# A helical minibinder against an anti-sigma factor antagonist

A helical methionine stood at the center of the modelled site on the target, an anti-sigma factor antagonist, with nonpolar side chains from the binder's second and third helices gathered around it.

Target sequence: MSSFTIQSRTSGSIHILELNGELDAHTASHLEDSLKSLIEEKQFNIVVNFSRLDYISSAGLGVFMAYIEDVRSLGGDIKLSNMSDKVYNVFDLLGFPTLYDILHTEEEAIVKFTI

Starting 81-residue minibinder: GRRRYLRQRRAFMRRLNRNVAELRELAGSEEDERMADMFHRLMVEFFEKLAALGQAERAAAFAEKLKAGFVELFRVRAAAQ

The predicted pose of the binder on its target:
């Protein structure tokens, strides 16, 4: 059974979600609930930090794509940061970086909101 | 050129429409229906952007991967009801 947790914090007006563990169809609801709560609170500038994420499945990818579109339609974005090479390769093979901001560090992602 | 683009788009849309129909058959909630609709819109946009970069074939692979993920997600959520 996989485990997954999220640590939430802020940097100015930007919300950071730190992912921990494995994101798959069985754990995706934790991410969905966090993103829904941020959207309900009108927090549309979000960074998701992958530094402690060990695994992501297609279901996890689907959640990100669904919510990135919603947030962008409201004038914001979800930027992704701190991926391991393994996780990044999954996104890169699918062409994800051509449409979405994936930065090496959380700080780069935060700065990208002002550029 | 344009003939190649139109052939690629036609093939992609035909398969996408079948995949969306399958997702809608599996959908057990309004949230599942919303995600199926979102999948459709996202994959059309994704195809157009990749096709503009000469990478249209990657869109088909991505759509299949994502569809499989949504199938699993819908089934897990249905089992939890």
């Amino acid at each position: 059974m996989s485990s997954f947790t999220i640590q939430s914090r802020t940097s100015g007006s930007i919300h950071i979600l730190e992912l921990n563990g494995e994101l798959d169809a069985h754990t995706a609801s934790h991410l969905e609930d966090s993103l829904k709560s941020l959207i309900e609170e009108k927090q549309f500038n979000i960074v998701v930090n992958f530094s402690r994420l060990d695994y992501i499945s297609s279901a996890g990818l689907g959640v990100f794509m669904a919510y990135i579109e919603d947030v962008r339609s409201l004038g914001g974005d979800i930027k992704l940061s701190n991926m391991s090479d393994k996780v990044y390769n999954v996104f890169d093979l699918l062409g994800f970086p051509t449409l979405y901001d994936i930065l090496h560090t959380e700080e780069e992602a935060i700065v990208k909101f002002t550029i | 050129g344009r003939r190649r683009y139109l052939r690629q788009r036609r093939a992609f849309m035909r398969r996408l429409n079948r995949n969306v129909a399958e997702l809608r058959e599996l959908a057990g909630s309004e949230e599942d229906e919303r995600m199926a609709d979102m999948f459709h819109r996202l994959m059309v946009e994704f195809f157009e952007k990749l096709a503009a970069l000469g990478q249209a074939e990657r869109a088909a692979a991505f759509a299949e991967k994502l569809k499989a993920g949504f199938v699993e997600l819908f089934r897990v959520r249905a089992a939890a009801q």

Nothing here was measured: the structures and all effects on binding were computed predictions, best taken as plausible guesses.

The methionine, target Met65, lay between a nonpolar patch around target Leu94, Phe96 and Leu99 and a charged rim that included target Glu32, Glu69 and Asp70. Each mutant was built on and compared with the template, the best design up to that point. Residues belong to the binder unless marked as the target's.

## The center of the site and its flanks

The mutation p.Phe70Val shortened a helix 3 side chain that had rested on target Gly62. It was computed to be unfavorable. No reliable binding pose emerged, suggesting that the starting design depended on the ring's reach toward the target backbone.

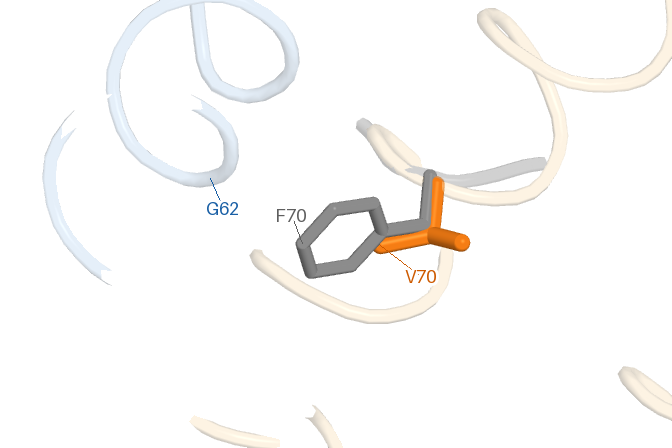
The p.Phe70Val site, with the old side chain in gray, the new one in orange and target Gly62 in blue. These views use one predicted model apiece and draw its polar contacts as dashes; a bond that most other predictions lack is treated as absent in the text.

On helix 2, p.Leu42Phe replaced a leucine that lay against target Met65 and Glu69. The computed effect was neutral, and the template stayed. The ring kept both contacts and reached target Leu99, while Phe70 took over from Phe62 against target Met65. The packing seemed to have shifted without a net gain.

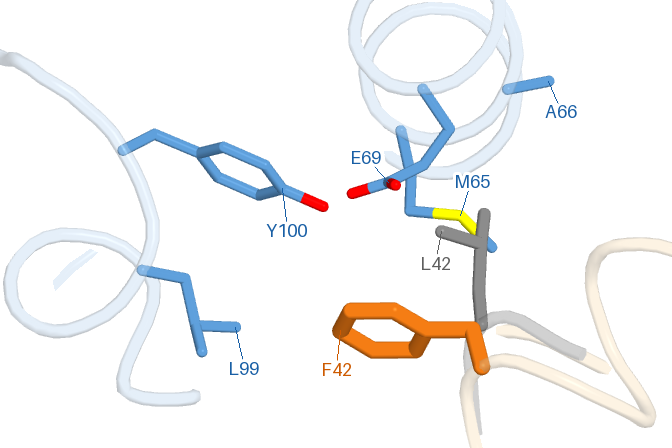
The p.Leu42Phe site beside target Met65, Glu69 and Leu99.

In p.Arg34Phe + p.Arg58Val + p.Leu73Tyr, the old Arg34 had formed a salt bridge with target Asp70, Arg58 had hydrogen-bonded to the backbone of target Asp92 and Leu93, and Leu73 had grazed target Ala25, Ala28 and Ala59. This mutant was computed to be unfavorable. Its placement was uncertain; lost polar anchors or the bulkier tyrosine could have been responsible.

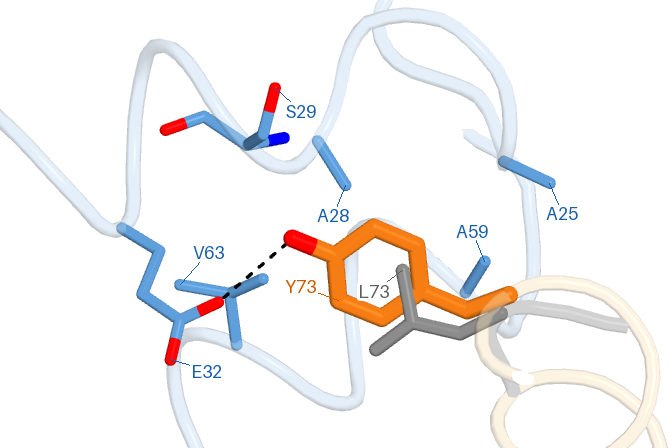
The p.Leu73Tyr site among target Ala25, Ala28, Glu32 and Ala59.

All of p.Lys65Gln + p.Leu66Phe + p.Gly69Gln fell on helix 3. Lys65 had made a backbone hydrogen bond with target Ser58 and touched target Leu94, Leu66 had covered target Leu61, Gly62 and Met65, and Gly69 had skimmed target Ser58 and Ala59. The set was computed to be strongly unfavorable and gave no dependable pose. Added bulk at binder positions 66 and 69 may have held the helices apart.

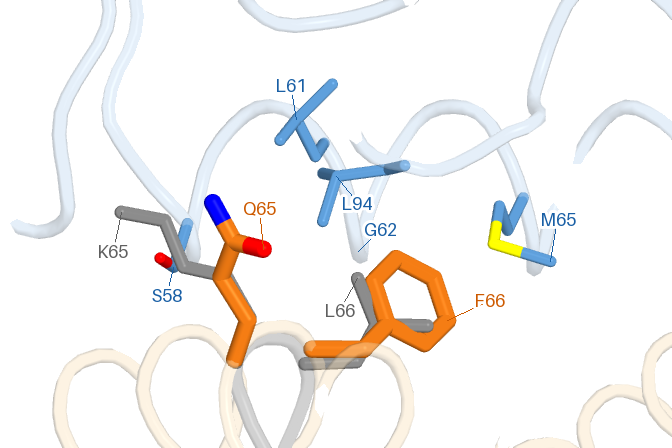
The p.Leu66Phe and p.Lys65Gln sites, laid onto the template's pose, with target Ser58, Leu61, Met65 and Leu94.

The mutant p.Leu42Phe + p.Phe46Leu + p.Lys65Glu altered the leucine on target Met65 and Glu69, the phenylalanine on target Gly95 and Leu99, and the lysine beside target Ser58 and Leu94. Computed to be strongly favorable, it became the template.

Phe42 now sat among target Met65, Phe96, Leu99 and Tyr100, Leu46 kept its predecessor's partners, and Glu65 hydrogen-bonded to target Ser58. Nearby, Glu45 reached target Leu99 and Phe70 met target Met65, although Arg58 lost its bond to target Asp92. A carboxylate suits a serine hydroxyl, and the smaller Leu46 may have let Phe42 settle into the nonpolar patch, but no single mutation could be credited.

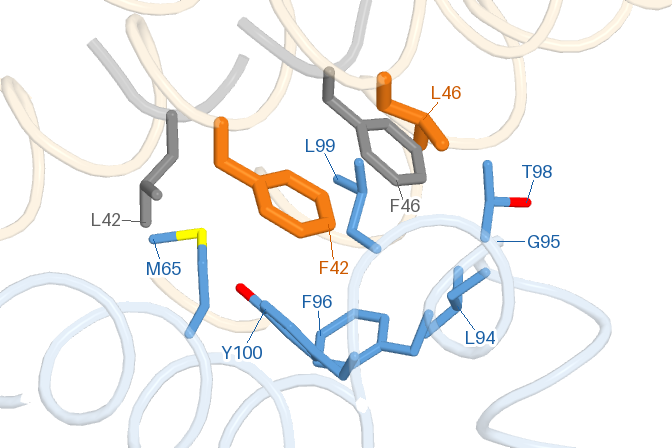
The p.Leu42Phe and p.Phe46Leu sites against target Met65, Gly95, Phe96, Leu99 and Tyr100.

## The charged rim and the central helix

With p.Arg34Asn + p.Phe42Tyr + p.Arg77Asn, the ring in the nonpolar patch acquired a hydroxyl, and asparagines replaced the arginines paired with target Asp70 and Glu32. The result was computed to be unfavorable. Tyr42 kept the ring's contacts and added a hydrogen bond to the backbone of target Leu94, but neither asparagine found a lasting partner, and Arg41 lost its salt bridge to target Glu69. The weakened rim probably outweighed anything the tyrosine offered.

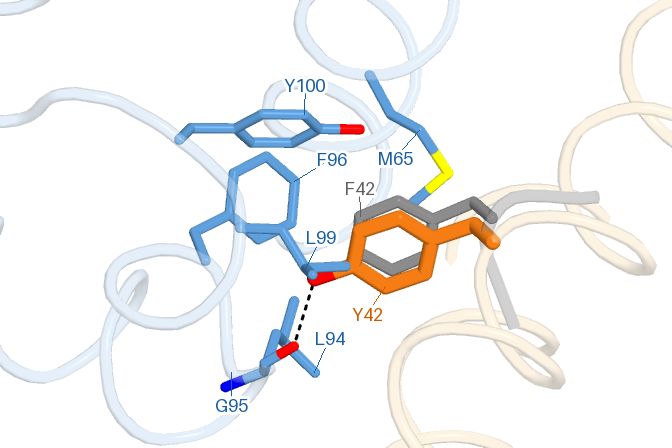
The p.Phe42Tyr site with target Met65, Leu94, Phe96 and Tyr100.

Next, p.Phe42Leu + p.Phe70His + p.Leu73Met changed that same ring, the phenylalanine on target Gly62 and Met65, and a leucine loosely adjoining target Ala25 and Ala59. The combination was computed to be strongly unfavorable, and the binder could not be placed with confidence. A polar histidine facing nonpolar surface was a plausible cause, though it was not tested alone.

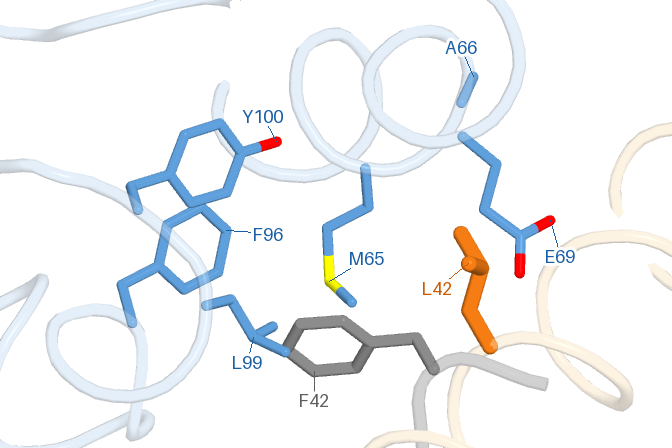
The p.Phe42Leu site near target Met65, Glu69, Phe96 and Leu99.

By itself, p.Phe70Arg put a charge where the ring had met target Gly62 and Met65. It was computed to be highly unfavorable, with no trustworthy pose. Burying a long cationic side chain without an acidic partner was likely costly.

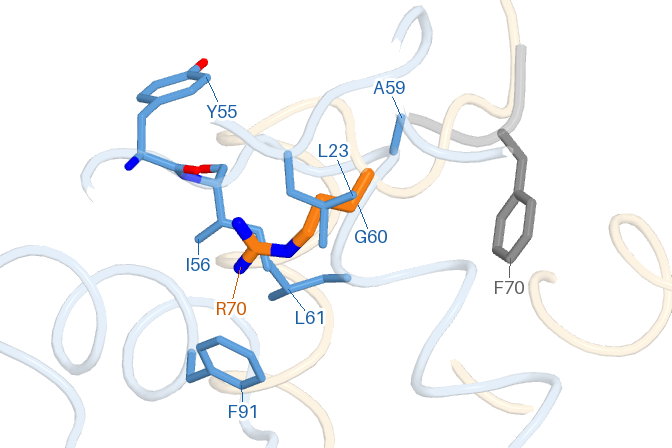
The p.Phe70Arg site, laid onto the template's pose, with target Tyr55, Ile56, Ala59 and Leu61.

## Around target Leu94, Ser58 and Met65

The helix 3 mutation p.Phe62Ile removed a ring that lay across target Leu93, Leu94 and Gly95. This was computed to be strongly favorable and was carried forward. Ile62 touched only target Leu94, while Arg58 gained hydrogen bonds to the backbone of target Asp92 and Leu93. The smaller side chain probably gave the arginine room to approach those carbonyls at the end of the target helix.

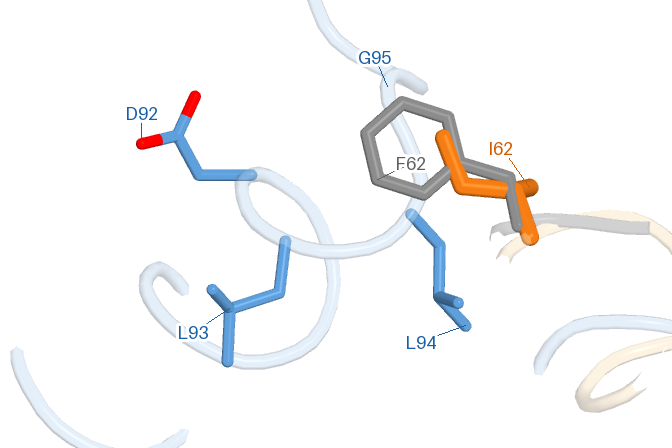
The p.Phe62Ile site beside target Asp92, Leu93, Leu94 and Gly95.

At p.Gly69Trp, the largest side chain replaced a glycine that had only brushed target Ser58 and Ala59. The computed effect was strongly unfavorable. Trp69 leaned on target Ser58, but Glu65 lost its hydrogen bond to that serine, Arg58 lost its bond to target Leu93, and Leu66 left target Phe96. The indole apparently acted as a wedge under helix 3.

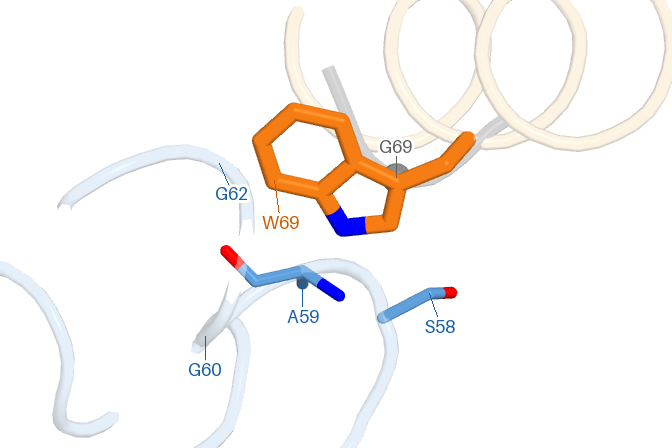
The p.Gly69Trp site facing target Ser58, Ala59, Gly60 and Gly62.

The reversion p.Phe42Leu took the ring away from target Met65, Phe96, Leu99 and Tyr100. It was computed to be roughly neutral, so Phe42 remained. Leucine contacted target Met65 and Glu69, and Met38 joined it on the methionine, while Lys49 slipped off target Leu99. As in the earlier opposite swap, either nonpolar side chain seemed adequate.

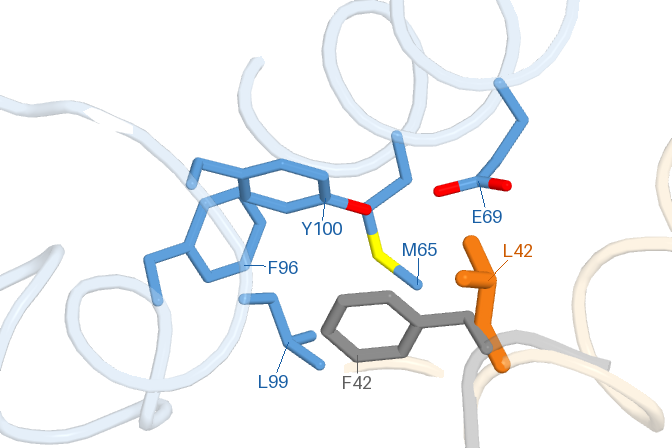
The p.Phe42Leu reversion amid target Met65, Glu69, Phe96, Leu99 and Tyr100.

On this template, p.Phe70Val trimmed a ring that contacted both target Gly62 and Met65. The mutation was computed to be strongly favorable, and the mutant became the template. Val70 itself scarcely reached target Met65, but Phe42 gained contact with target Ile68, Leu66 with target Leu61, and Leu73 with target Ala59. The same mutation had set the starting design back. Perhaps the intervening changes now held the binder in place, so that removing the ring let its neighbors close in.

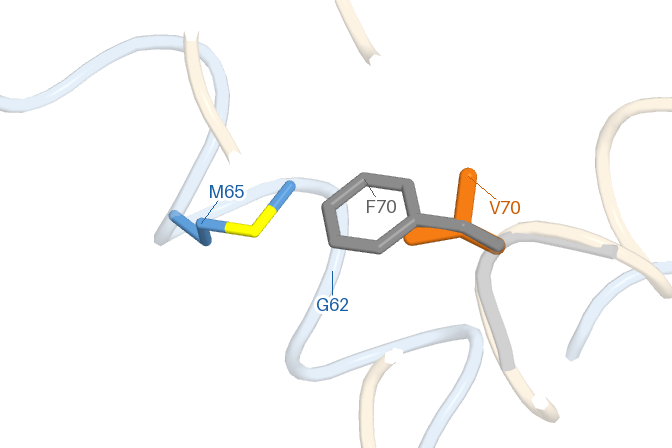
The p.Phe70Val site opposite target Gly62 and Met65.

## Along helix 3 and across to helix 2

In p.Met35Thr + p.Arg58Asn + p.Gly69Tyr, the methionine had rested on target Ala66, the arginine had held the backbone of target Asp92 and Leu93, and the glycine had faced target Ser58 and Ala59. Together the mutations were computed to be strongly unfavorable. No convincing complex was obtained. Tyrosine may have crowded the interface as tryptophan appeared to, though either shortened side chain could also have contributed.

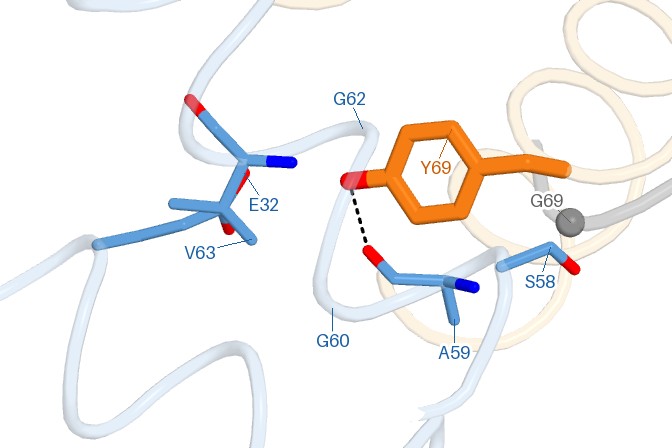
The p.Gly69Tyr site with target Ser58, Ala59, Gly62 and Val63.

The mutation p.Ile62Asp exchanged the isoleucine on target Leu94 for an acid. Computed to make little difference, it was not kept. Asp62 still touched that leucine, Leu73 gained target Gly62, and Glu65 lost a hydrogen bond to target Ser58. This tolerance suggested that the earlier gain at binder position 62 owed more to shedding the ring than to isoleucine's nonpolar character.

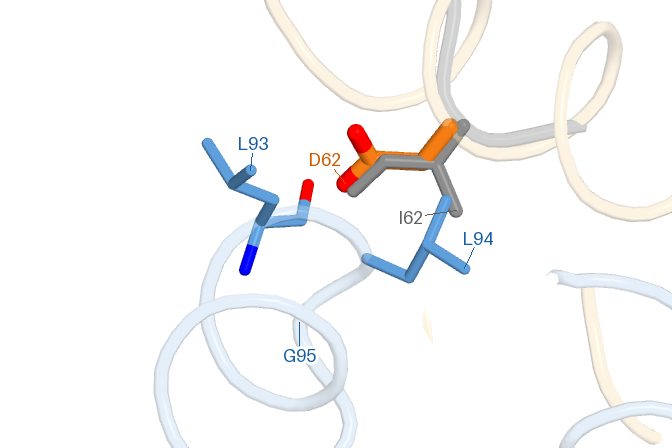
The p.Ile62Asp site next to target Leu93, Leu94 and Gly95.

With Val70 in place, p.Gly69Trp again replaced the glycine lying lightly against target Ser58 and Ala59. It was computed to be highly unfavorable. The indole packed against target Ser58, Ala59 and Leu61, but Leu66 lost target Leu61 and Met65, and Phe42 lost target Ile68. Its contacts seemed to come at the expense of the central packing.

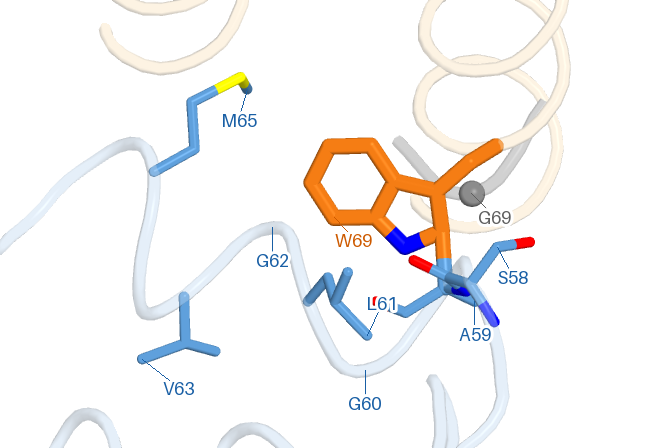
The p.Gly69Trp site among target Ser58, Ala59, Leu61 and Met65.

Spanning both helices, p.Phe42Val + p.Gly69Asn + p.Arg77Met changed the ring in the nonpolar patch, the glycine near target Ser58 and Ala59, and the arginine paired with target Glu32. The outcome was computed to be strongly unfavorable. Without a reliable pose, the contacts could not distinguish among an underfilled patch, crowding and a missing salt bridge.

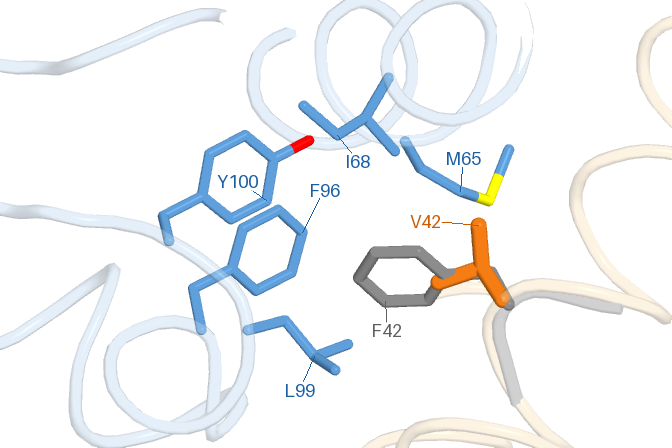
The p.Phe42Val site, laid onto the template's pose, with target Met65, Ile68, Phe96, Leu99 and Tyr100.

## The polar edges

On helix 2, p.Arg34Met removed the charge that paired with target Asp70. The computed effect was about neutral, and the template kept its arginine. Met34 made no persistent contact with the target, so this salt bridge probably contributed little alone, as is common for ion pairs exposed to water.

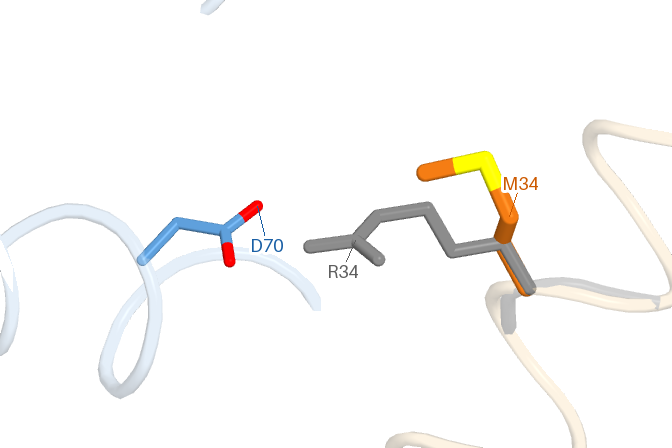
The p.Arg34Met site beside target Asp70.

The mutant p.Glu65Lys + p.Gly69His + p.Arg77Asn replaced the glutamate bonded to target Ser58, the glycine next to that serine, and the arginine bridging to target Glu32. It was computed to be strongly unfavorable, and its position on the target was unresolved. Histidine's bulk fitted the pattern at binder position 69, but its effect could not be separated from those of the two polar changes.

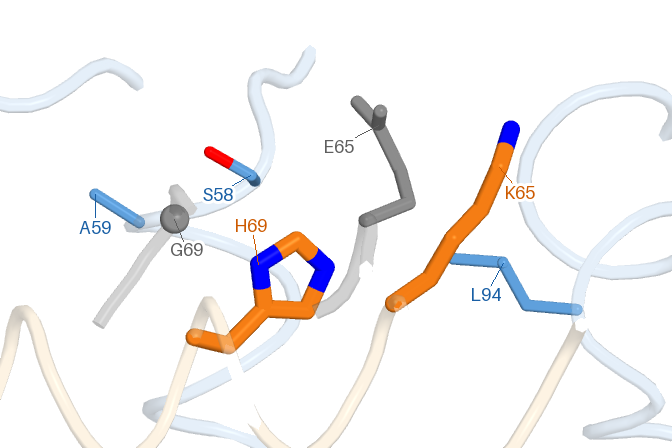
The p.Glu65Lys and p.Gly69His sites with target Ser58, Ala59 and Leu94.

## The whole interface

The highest-ranked design carried p.Leu42Phe + p.Phe46Leu + p.Phe62Ile + p.Lys65Glu + p.Phe70Val. Relative to the start it was computed to be strongly favorable, and its interface was predicted with confidence.

Its sequence: GRRRYLRQRRAFMRRLNRNVAELRELAGSEEDERMADMFHRFMVELFEKLAALGQAERAAAIAEELKAGVVELFRVRAAAQ

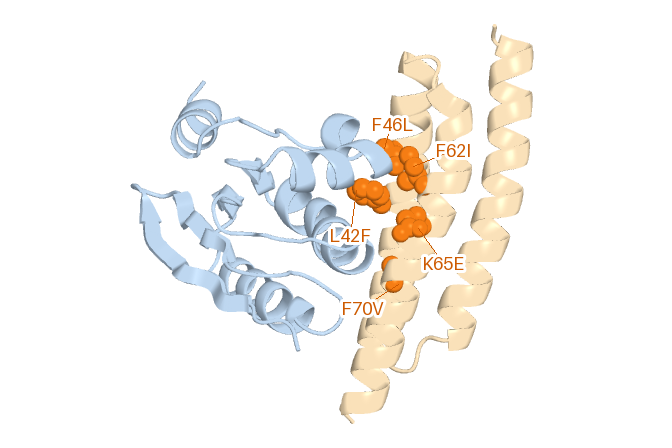
The whole final complex, with the target in pale blue, the binder in pale orange and the side chains that differ from the start as orange spheres.

The predictions favored a closely fitting nonpolar core over target Met65 and the adjoining patch, formed by Phe39, phenylalanine or leucine at binder position 42, Leu46 and Leu66. Around it, Arg58 bonded to the backbone of target Asp92 and Leu93, Glu65 bonded to target Ser58, and Arg41 and Arg77 paired with acids on the rim. These polar contacts were never tested singly, whereas the salt bridge from Arg34 was, and it appeared dispensable.

Along helix 3, the predictions favored modest size: isoleucine or aspartate rather than phenylalanine at binder position 62, and valine at position 70, though only with the other retained mutations present. They argued against arginine at position 70 and against stripping several polar anchors together. Above all they favored keeping Gly69 opposite target Ser58 and Ala59, since every mutant with a side chain there was computed to be strongly unfavorable.